# Editing a minibinder against a bacterial glycosyl transferase domain

A lysine, long and positively charged, stands among the largely nonpolar helices of this binding site. The target is a bacterial glycosyl transferase family 3 domain-containing protein, possibly just one domain of it, and the binder was a helical miniprotein of 89 residues. All structures and binding outcomes here were predicted, not measured.

Target sequence: MIGVYSDSLCEPLARVLAELGTIRAFVVHGADGLDEISTTGESHICEVHEGVVRTSRVRPEDFGVPRASIRDLQGGDREENAQIIRQVLAGEPGPRRDIVLVNAAAALVVGGRARDLKDGATLAAHSVDSGGAARKLSALVEMSQRLAAAGPA

Starting binder: NFFAAFLLYLNNKKRQIRKLVKKFDKKAKGDEKKKKKYNSLLRSIAIAFIKDSILLFLFADDDDDDDDEEIKFLVEFIDEMSEYVRRFS

Predicted structure:
Amino acid sequence: MIGVYSDSLCEPLARVLAELGTIRAFVVHGADGLDEISTTGESHICEVHEGVVRTSRVRPEDFGVPRASIRDLQGGDREENAQIIRQVLAGEPGPRRDIVLVNAAAALVVGGRARDLKDGATLAAHSVDSGGAARKLSALVEMSQRLAAAGPA
Amino acid sequence: NFFAAFLLYLNNKKRQIRKLVKKFDKKAKGDEKKKKKYNSLLRSIAIAFIKDSILLFLFADDDDDDDDEEIKFLVEFIDEMSEYVRRFS
């Protein structure tokens, strides 16, 4: 899923990706100016699927989540953001969970693991609730630290 | 098997960004205003590939523990995409 800074860039970039033979992609511009699918309002989506470009809008209601305020989604410094992500992956409910699951759904669709965004949101919720996502985050962090300490091999 | 599919996914993303770099360089034809616009798009694409690969890894359902080689490949992919982010900043 590729976020763009202007709504006018969604379709041209999606058409370039289709010309290059991209099987699946989303190019998005959130109604709140975010570079991801938004839970505060509508998001403009250009979908590339099997060479066809389709434009649509998605809303928080399409995922079965409530609309959030921008204040609910405010991040912090690096340490605060790391804690927020760990709390979400530990199963903490709320608007931070909702936006994580919505954007994970897009990644699962593009990666061929989900049929559509609704299916992707369901799979992502299961991964959080089973503890799988938290375990995988820990494994990724540990590997990253190990490689940084050893230097390039 | 998720491991084989994930590596194919990451390799396809590497190929895509290499093709985009060549395509946008050709489309810019030395025009500095177009080059700046395309660099901004390429930076956004590299950031998206980092985010999507991490999200796919974290949230993809699997029945087995992840292989250290899969995770190492992901870390190396993130490093390569981060080079594109710096290059197009």

That lysine, target K136, met the end of the binder's second helix and the loop after it. The binder's first helix lay against target V16, L17 and L20, and its third against L140, M143 and L147. Each candidate was made from, and compared with, the best design so far, called the baseline.

## F24Y + F59W

Binder F24 grazed target L13 and V16, while F59, on the second helix, sat in a pocket lined by target L89, V100, A104, L108, A124, V128 and A133. The candidate was far less likely to bind, by the model.

Y24 touched the target as lightly as before. W59 reached target L101 and S127 but lost A133. The larger indole may have fitted the pocket poorly, although the new hydroxyl at position 24 could also have contributed.

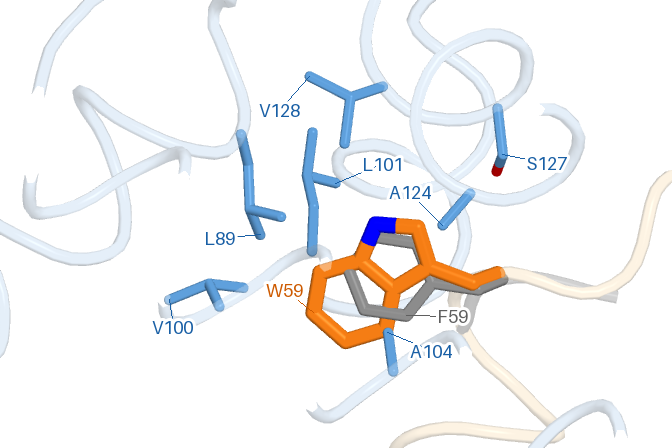
F59W is shown with target L89, V100, L101, A104, A124, S127 and V128, with the old side chain gray, the new one orange and the target's residues blue. Each close-up shows one of several predicted models, with close polar atoms joined by dashes; some don't hold up in repeat predictions, and the text doesn't count them.

## K23M + D61S

Binder K23 lay against target V16 and L20 and formed a salt bridge with E19; D61, in the loop, brushed target R113. Computed binding stayed about level, so the baseline stood.

M23 kept the nonpolar contacts without the salt bridge, suggesting that the charge was dispensable. Target K136 gained a hydrogen bond from S61 and a salt bridge from binder D67 but lost its bond to the F57 backbone, perhaps an even trade.

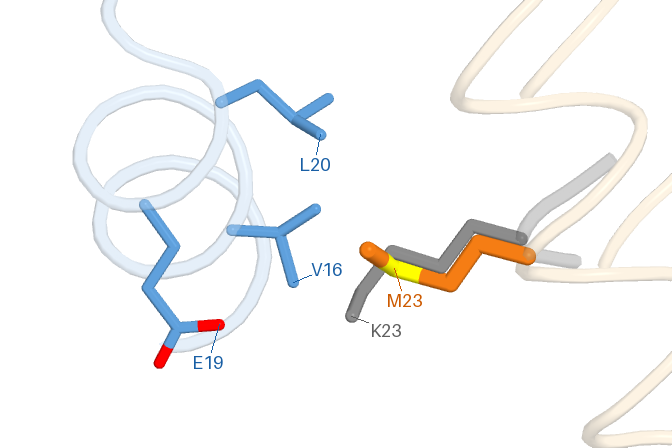
K23M is shown beside target V16, E19 and L20.

## L20K + F57T

Binder L20 rested on target L17 and L20. Binder F57 leaned on target K136 and hydrogen-bonded to it through the backbone. The pair was predicted to destabilize the complex severely.

K20 lost target L17, T57 hardly reached K136, and binder K23 lost its contacts with V16 and E19. A charge on a leucine patch is plausibly costly, as is a β-branched threonine in a helix, but the two effects could not be separated.

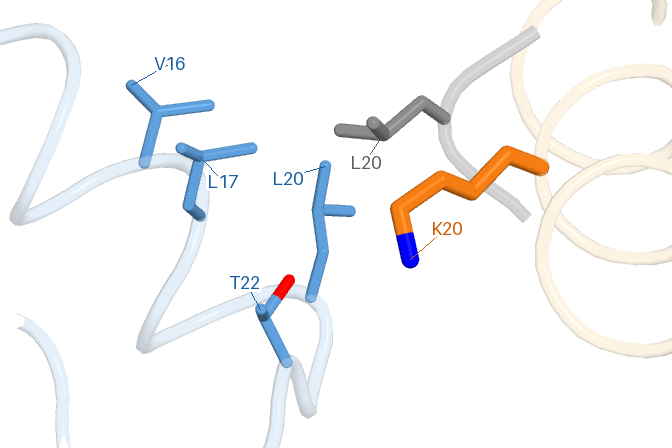
L20K is shown with target V16, L17, L20 and T22.

## K23Y + S40K

Binder K23 still touched target V16, L20 and E19, and S40, on the second helix, only skimmed target Y5. Computed binding went up, and this candidate became the baseline.

Y23 covered V16 and L20 without the salt bridge, and K40 settled against Y5. Elsewhere, binder K19 hydrogen-bonded to the target L20 backbone, while binder L41 and F49 reached target L13 and I2, respectively. Broader nonpolar coverage probably helped. Methionine at 23 had brought no gain alongside D61S, but that did not establish whether tyrosine or K40 mattered more here.

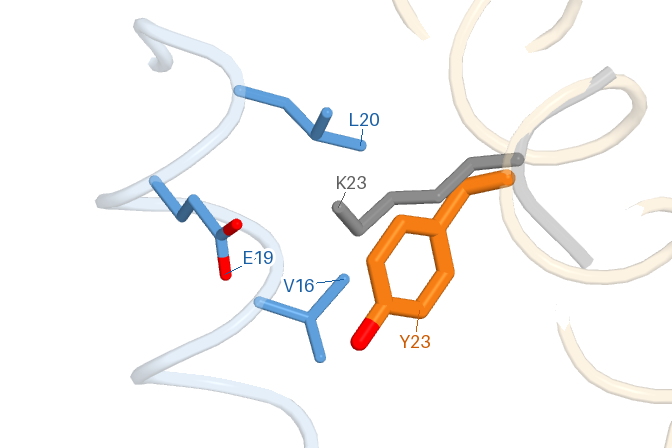
K23Y is shown next to target V16, E19 and L20.

## L20S + F24T

Binder L20 lay across target L17 and L20, and F24 lightly touched target L13. These edits were predicted to weaken binding and were dropped.

S20 made only a faint contact with target L20, and T24 had no lasting partner. The second helix also lost contacts with target I2, Y5 and L13. Small polar side chains probably left the patch poorly covered. Both replacements of binder L20 had now accompanied a decline, though neither was tested alone.

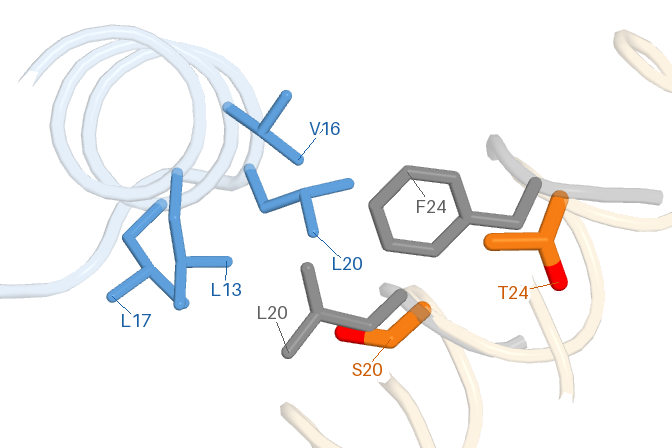
L20S and F24T are shown with target L13, V16, L17 and L20.

## A48S + F49H

Binder A48 and F49, neighbors on the second helix, both touched I2 in the target's N-terminal loop. The model made this candidate more likely to bind, and it replaced the baseline.

Both new residues kept I2, and S48 added a hydrogen bond to the target G3 backbone. Loops often leave backbone groups free for a small hydroxyl to satisfy, which may explain the gain, although H49 could have shared in it. The improvement came despite a lost salt bridge between binder K51 and target E36.

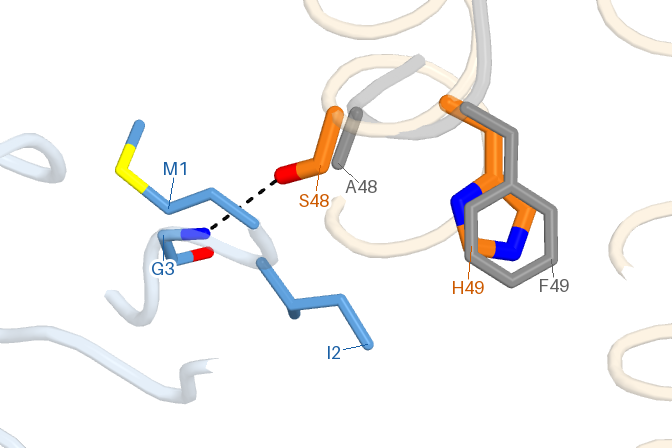
A48S and F49H are shown against target M1, I2 and G3.

## K19E + D68G

Binder K19 touched target L20 and hydrogen-bonded to its backbone. D68, on the third helix, touched target M143 and paired with R146. Predicted binding scarcely moved, and the baseline was retained.

Both polar links disappeared, while the binder A60 backbone gained a hydrogen bond to target K136. The lost links may have been worth little because water competes well for exposed charged groups.

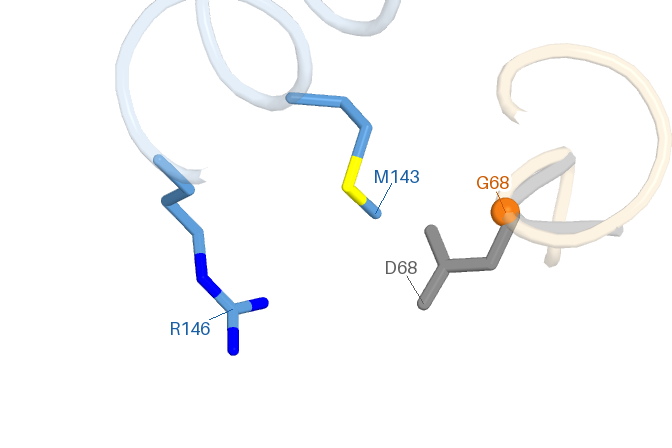
D68G is shown near target M143 and R146.

## A5Q + L56F

Binder A5 had no regular contact with the target, whereas L56 sat against target A107, L108 and G111. The model found the candidate about as likely to bind as the baseline, which stayed.

Q5 hydrogen-bonded to target R113 and the G111 backbone. F56 kept the leucine's partners and added R113, but binder D68 lost its salt bridge with R146. The site evidently had room for a ring, yet the added contacts brought no net benefit.

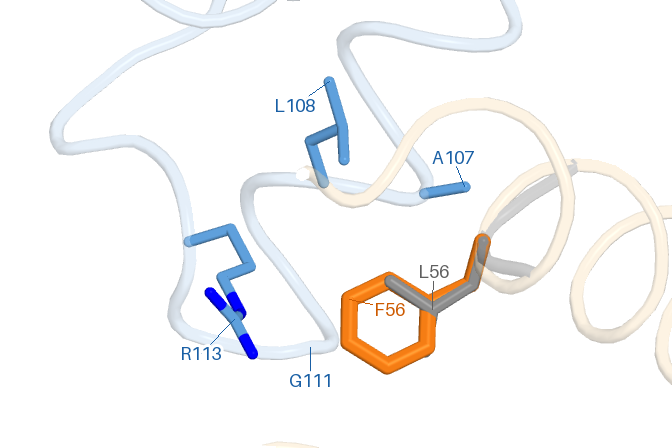
L56F is shown with target A107, L108, G111 and R113.

## Y9F + D52S

Binder Y9 touched target G111; D52 touched target M1 and A107 and hydrogen-bonded to the M1 backbone. The edits left computed binding essentially unchanged and were not kept.

F9 added target V110. S52 gave up the close packing but preserved the hydrogen bond, so a carboxylate seemed unnecessary there.

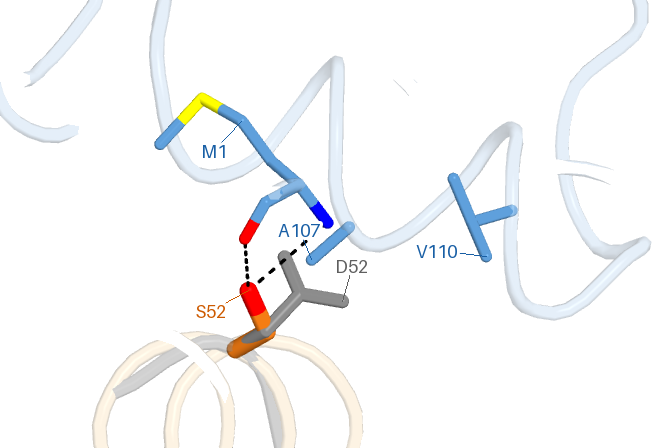
D52S is shown beside target M1, A107 and V110.

## E70Q + K72H

Neither E70 nor K72, on the binder's third helix, had a persistent target partner in the baseline. The complex was predicted to be about equally stable, and the baseline held.

Q70 just grazed target K136, and H72 remained out of contact. Such peripheral positions probably had little influence.

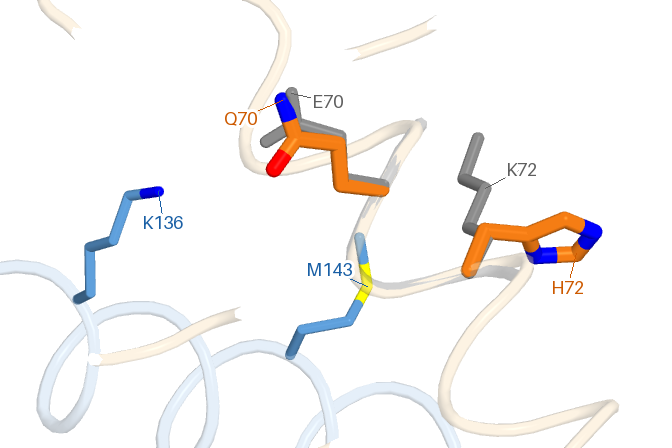
E70Q and K72H are shown with target K136 and M143.

## F59L + D65E

Binder F59 filled its nonpolar pocket, while D65, in the loop, had no stable contact. Computed binding was much the same, leaving the baseline in place.

L59 retained only target A104 and A124 among the old partners, and its backbone hydrogen-bonded to S127. E65 stayed unengaged. The contacts did not readily explain why so much packing could be lost. Taken with the tryptophan candidate, the result suggested that the pocket tolerated underfilling better than overfilling.

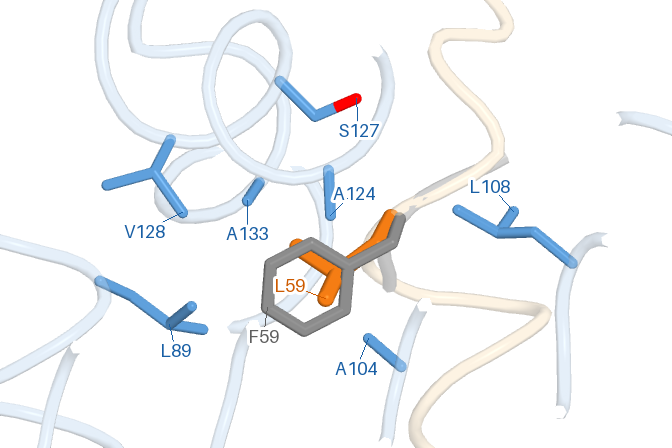
F59L is shown among target L89, A104, L108, A124, S127, V128 and A133.

## I71G + V75W

On the third helix, binder I71 contacted target A139, L140 and M143, and V75 contacted L147. The pair was predicted neither to strengthen nor to weaken binding appreciably, and was set aside.

G71 almost lost touch with the target. W75 spread across target L140, M143, S144, L147, G151 and P152 and hydrogen-bonded to the L140 backbone. Its large ring may have compensated for the missing isoleucine.

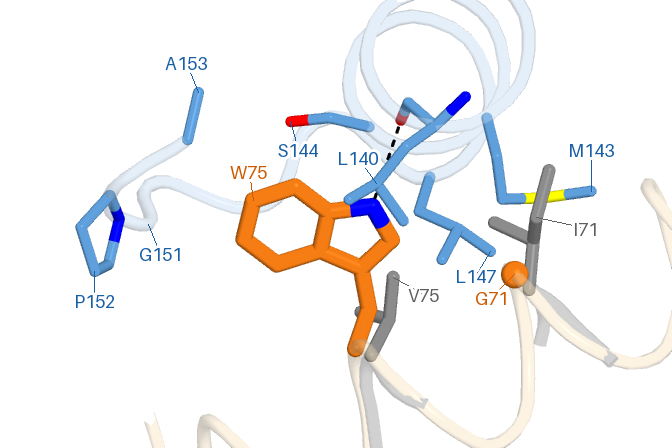
V75W and I71G are shown with target L140, M143, S144, L147, G151 and P152.

## Y9F + K37M

Binder Y9 rested on target G111, and K37 brushed target Y5. By the model, the likelihood of binding hardly changed, so neither edit was carried forward.

F9 again reached target V110, M37 remained at the fringe of Y5, and binder D52 lost A107. The tyrosine hydroxyl again appeared expendable.

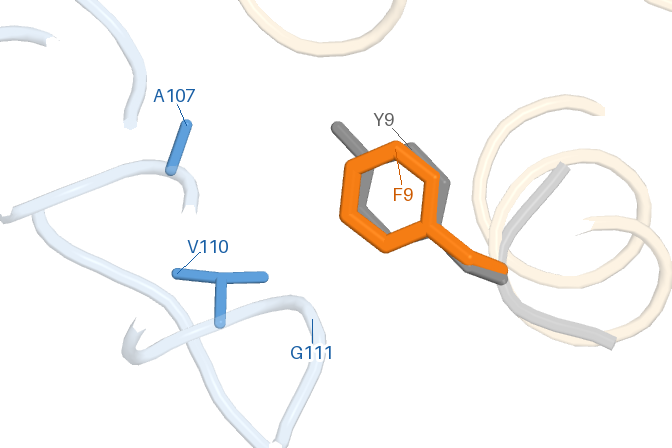
Y9F is shown near target A107, V110 and G111.

## Y9V + F57Y

Binder Y9 met target G111, and F57 held target K136 through packing and a backbone hydrogen bond. Computed binding remained near that of the baseline, which was kept.

V9 still reached G111, suggesting that no ring was needed. Y57 preserved the old interactions, added a hydrogen bond to the K136 backbone and touched target L140. Unlike threonine, it probably retained enough surface to cover the lysine's carbon chain.

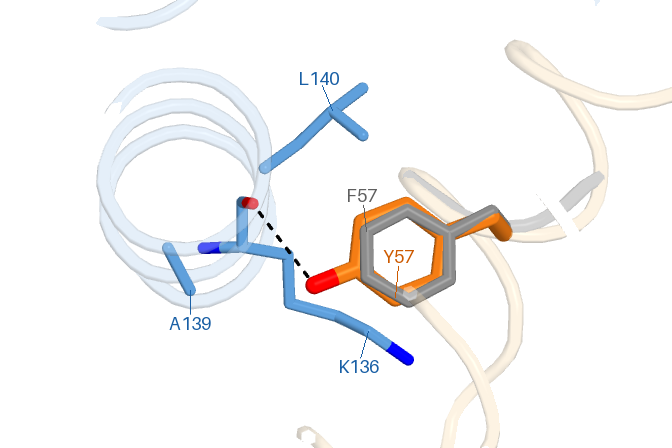
F57Y is shown with target K136, A139 and L140.

## D52Y + F57Y

Binder D52 contacted target M1 and A107, with a hydrogen bond to the M1 backbone, and F57 lay along target K136. No appreciable change in stability was predicted, and the baseline remained.

Y52 kept both packing partners and exchanged the M1 hydrogen bond for one to target N103. Y57 repeated its added contacts, while the binder L58 backbone lost its bond to target S127. Gains and losses may have cancelled.

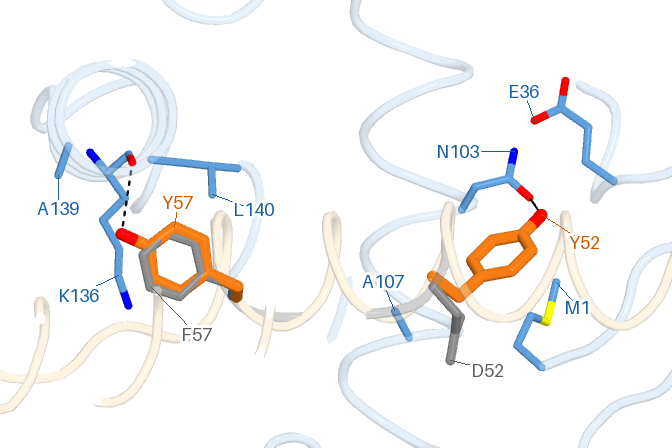
D52Y and F57Y are shown with target M1, N103, A107, K136 and L140.

## The resulting design

The best design carried K23Y + S40K + A48S + F49H. It was predicted to bind better than the starting binder, with a confidently modelled interface.

Final binder: NFFAAFLLYLNNKKRQIRKLVKYFDKKAKGDEKKKKKYNKLLRSIAISHIKDSILLFLFADDDDDDDDEEIKFLVEFIDEMSEYVRRFS

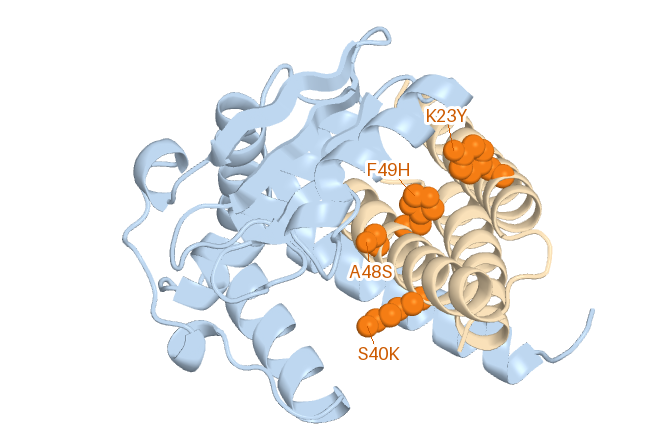
The whole final complex is shown with the target pale blue, the binder pale orange and the side chains that differ from the start as orange spheres.

## What this target wants from a binder

The predictions favor nonpolar coverage of the target's V16, L17 and L20 patch, with leucine at binder 20 and tyrosine at 23, together with lysine at 40 against target Y5. Beside the target's N-terminal loop, they favor serine at 48, bonded to the G3 backbone, paired with histidine at 49.

At the end of the second helix, they support phenylalanine or tyrosine at 57 against target K136, and phenylalanine or leucine in the pocket at 59. The third helix appears to need nonpolar bulk facing target L140, M143 and L147, with some freedom in whether 71 or 75 supplies it. Positions 9 and 52 accepted varied side chains, and exposed salt bridges seemed to count for little.

The choices to avoid are lysine or serine at 20, threonine at 57 and tryptophan at 59, along with tyrosine or threonine at 24. Each accompanied weaker predicted binding, but always beside another edit, so its individual cost remains an inference.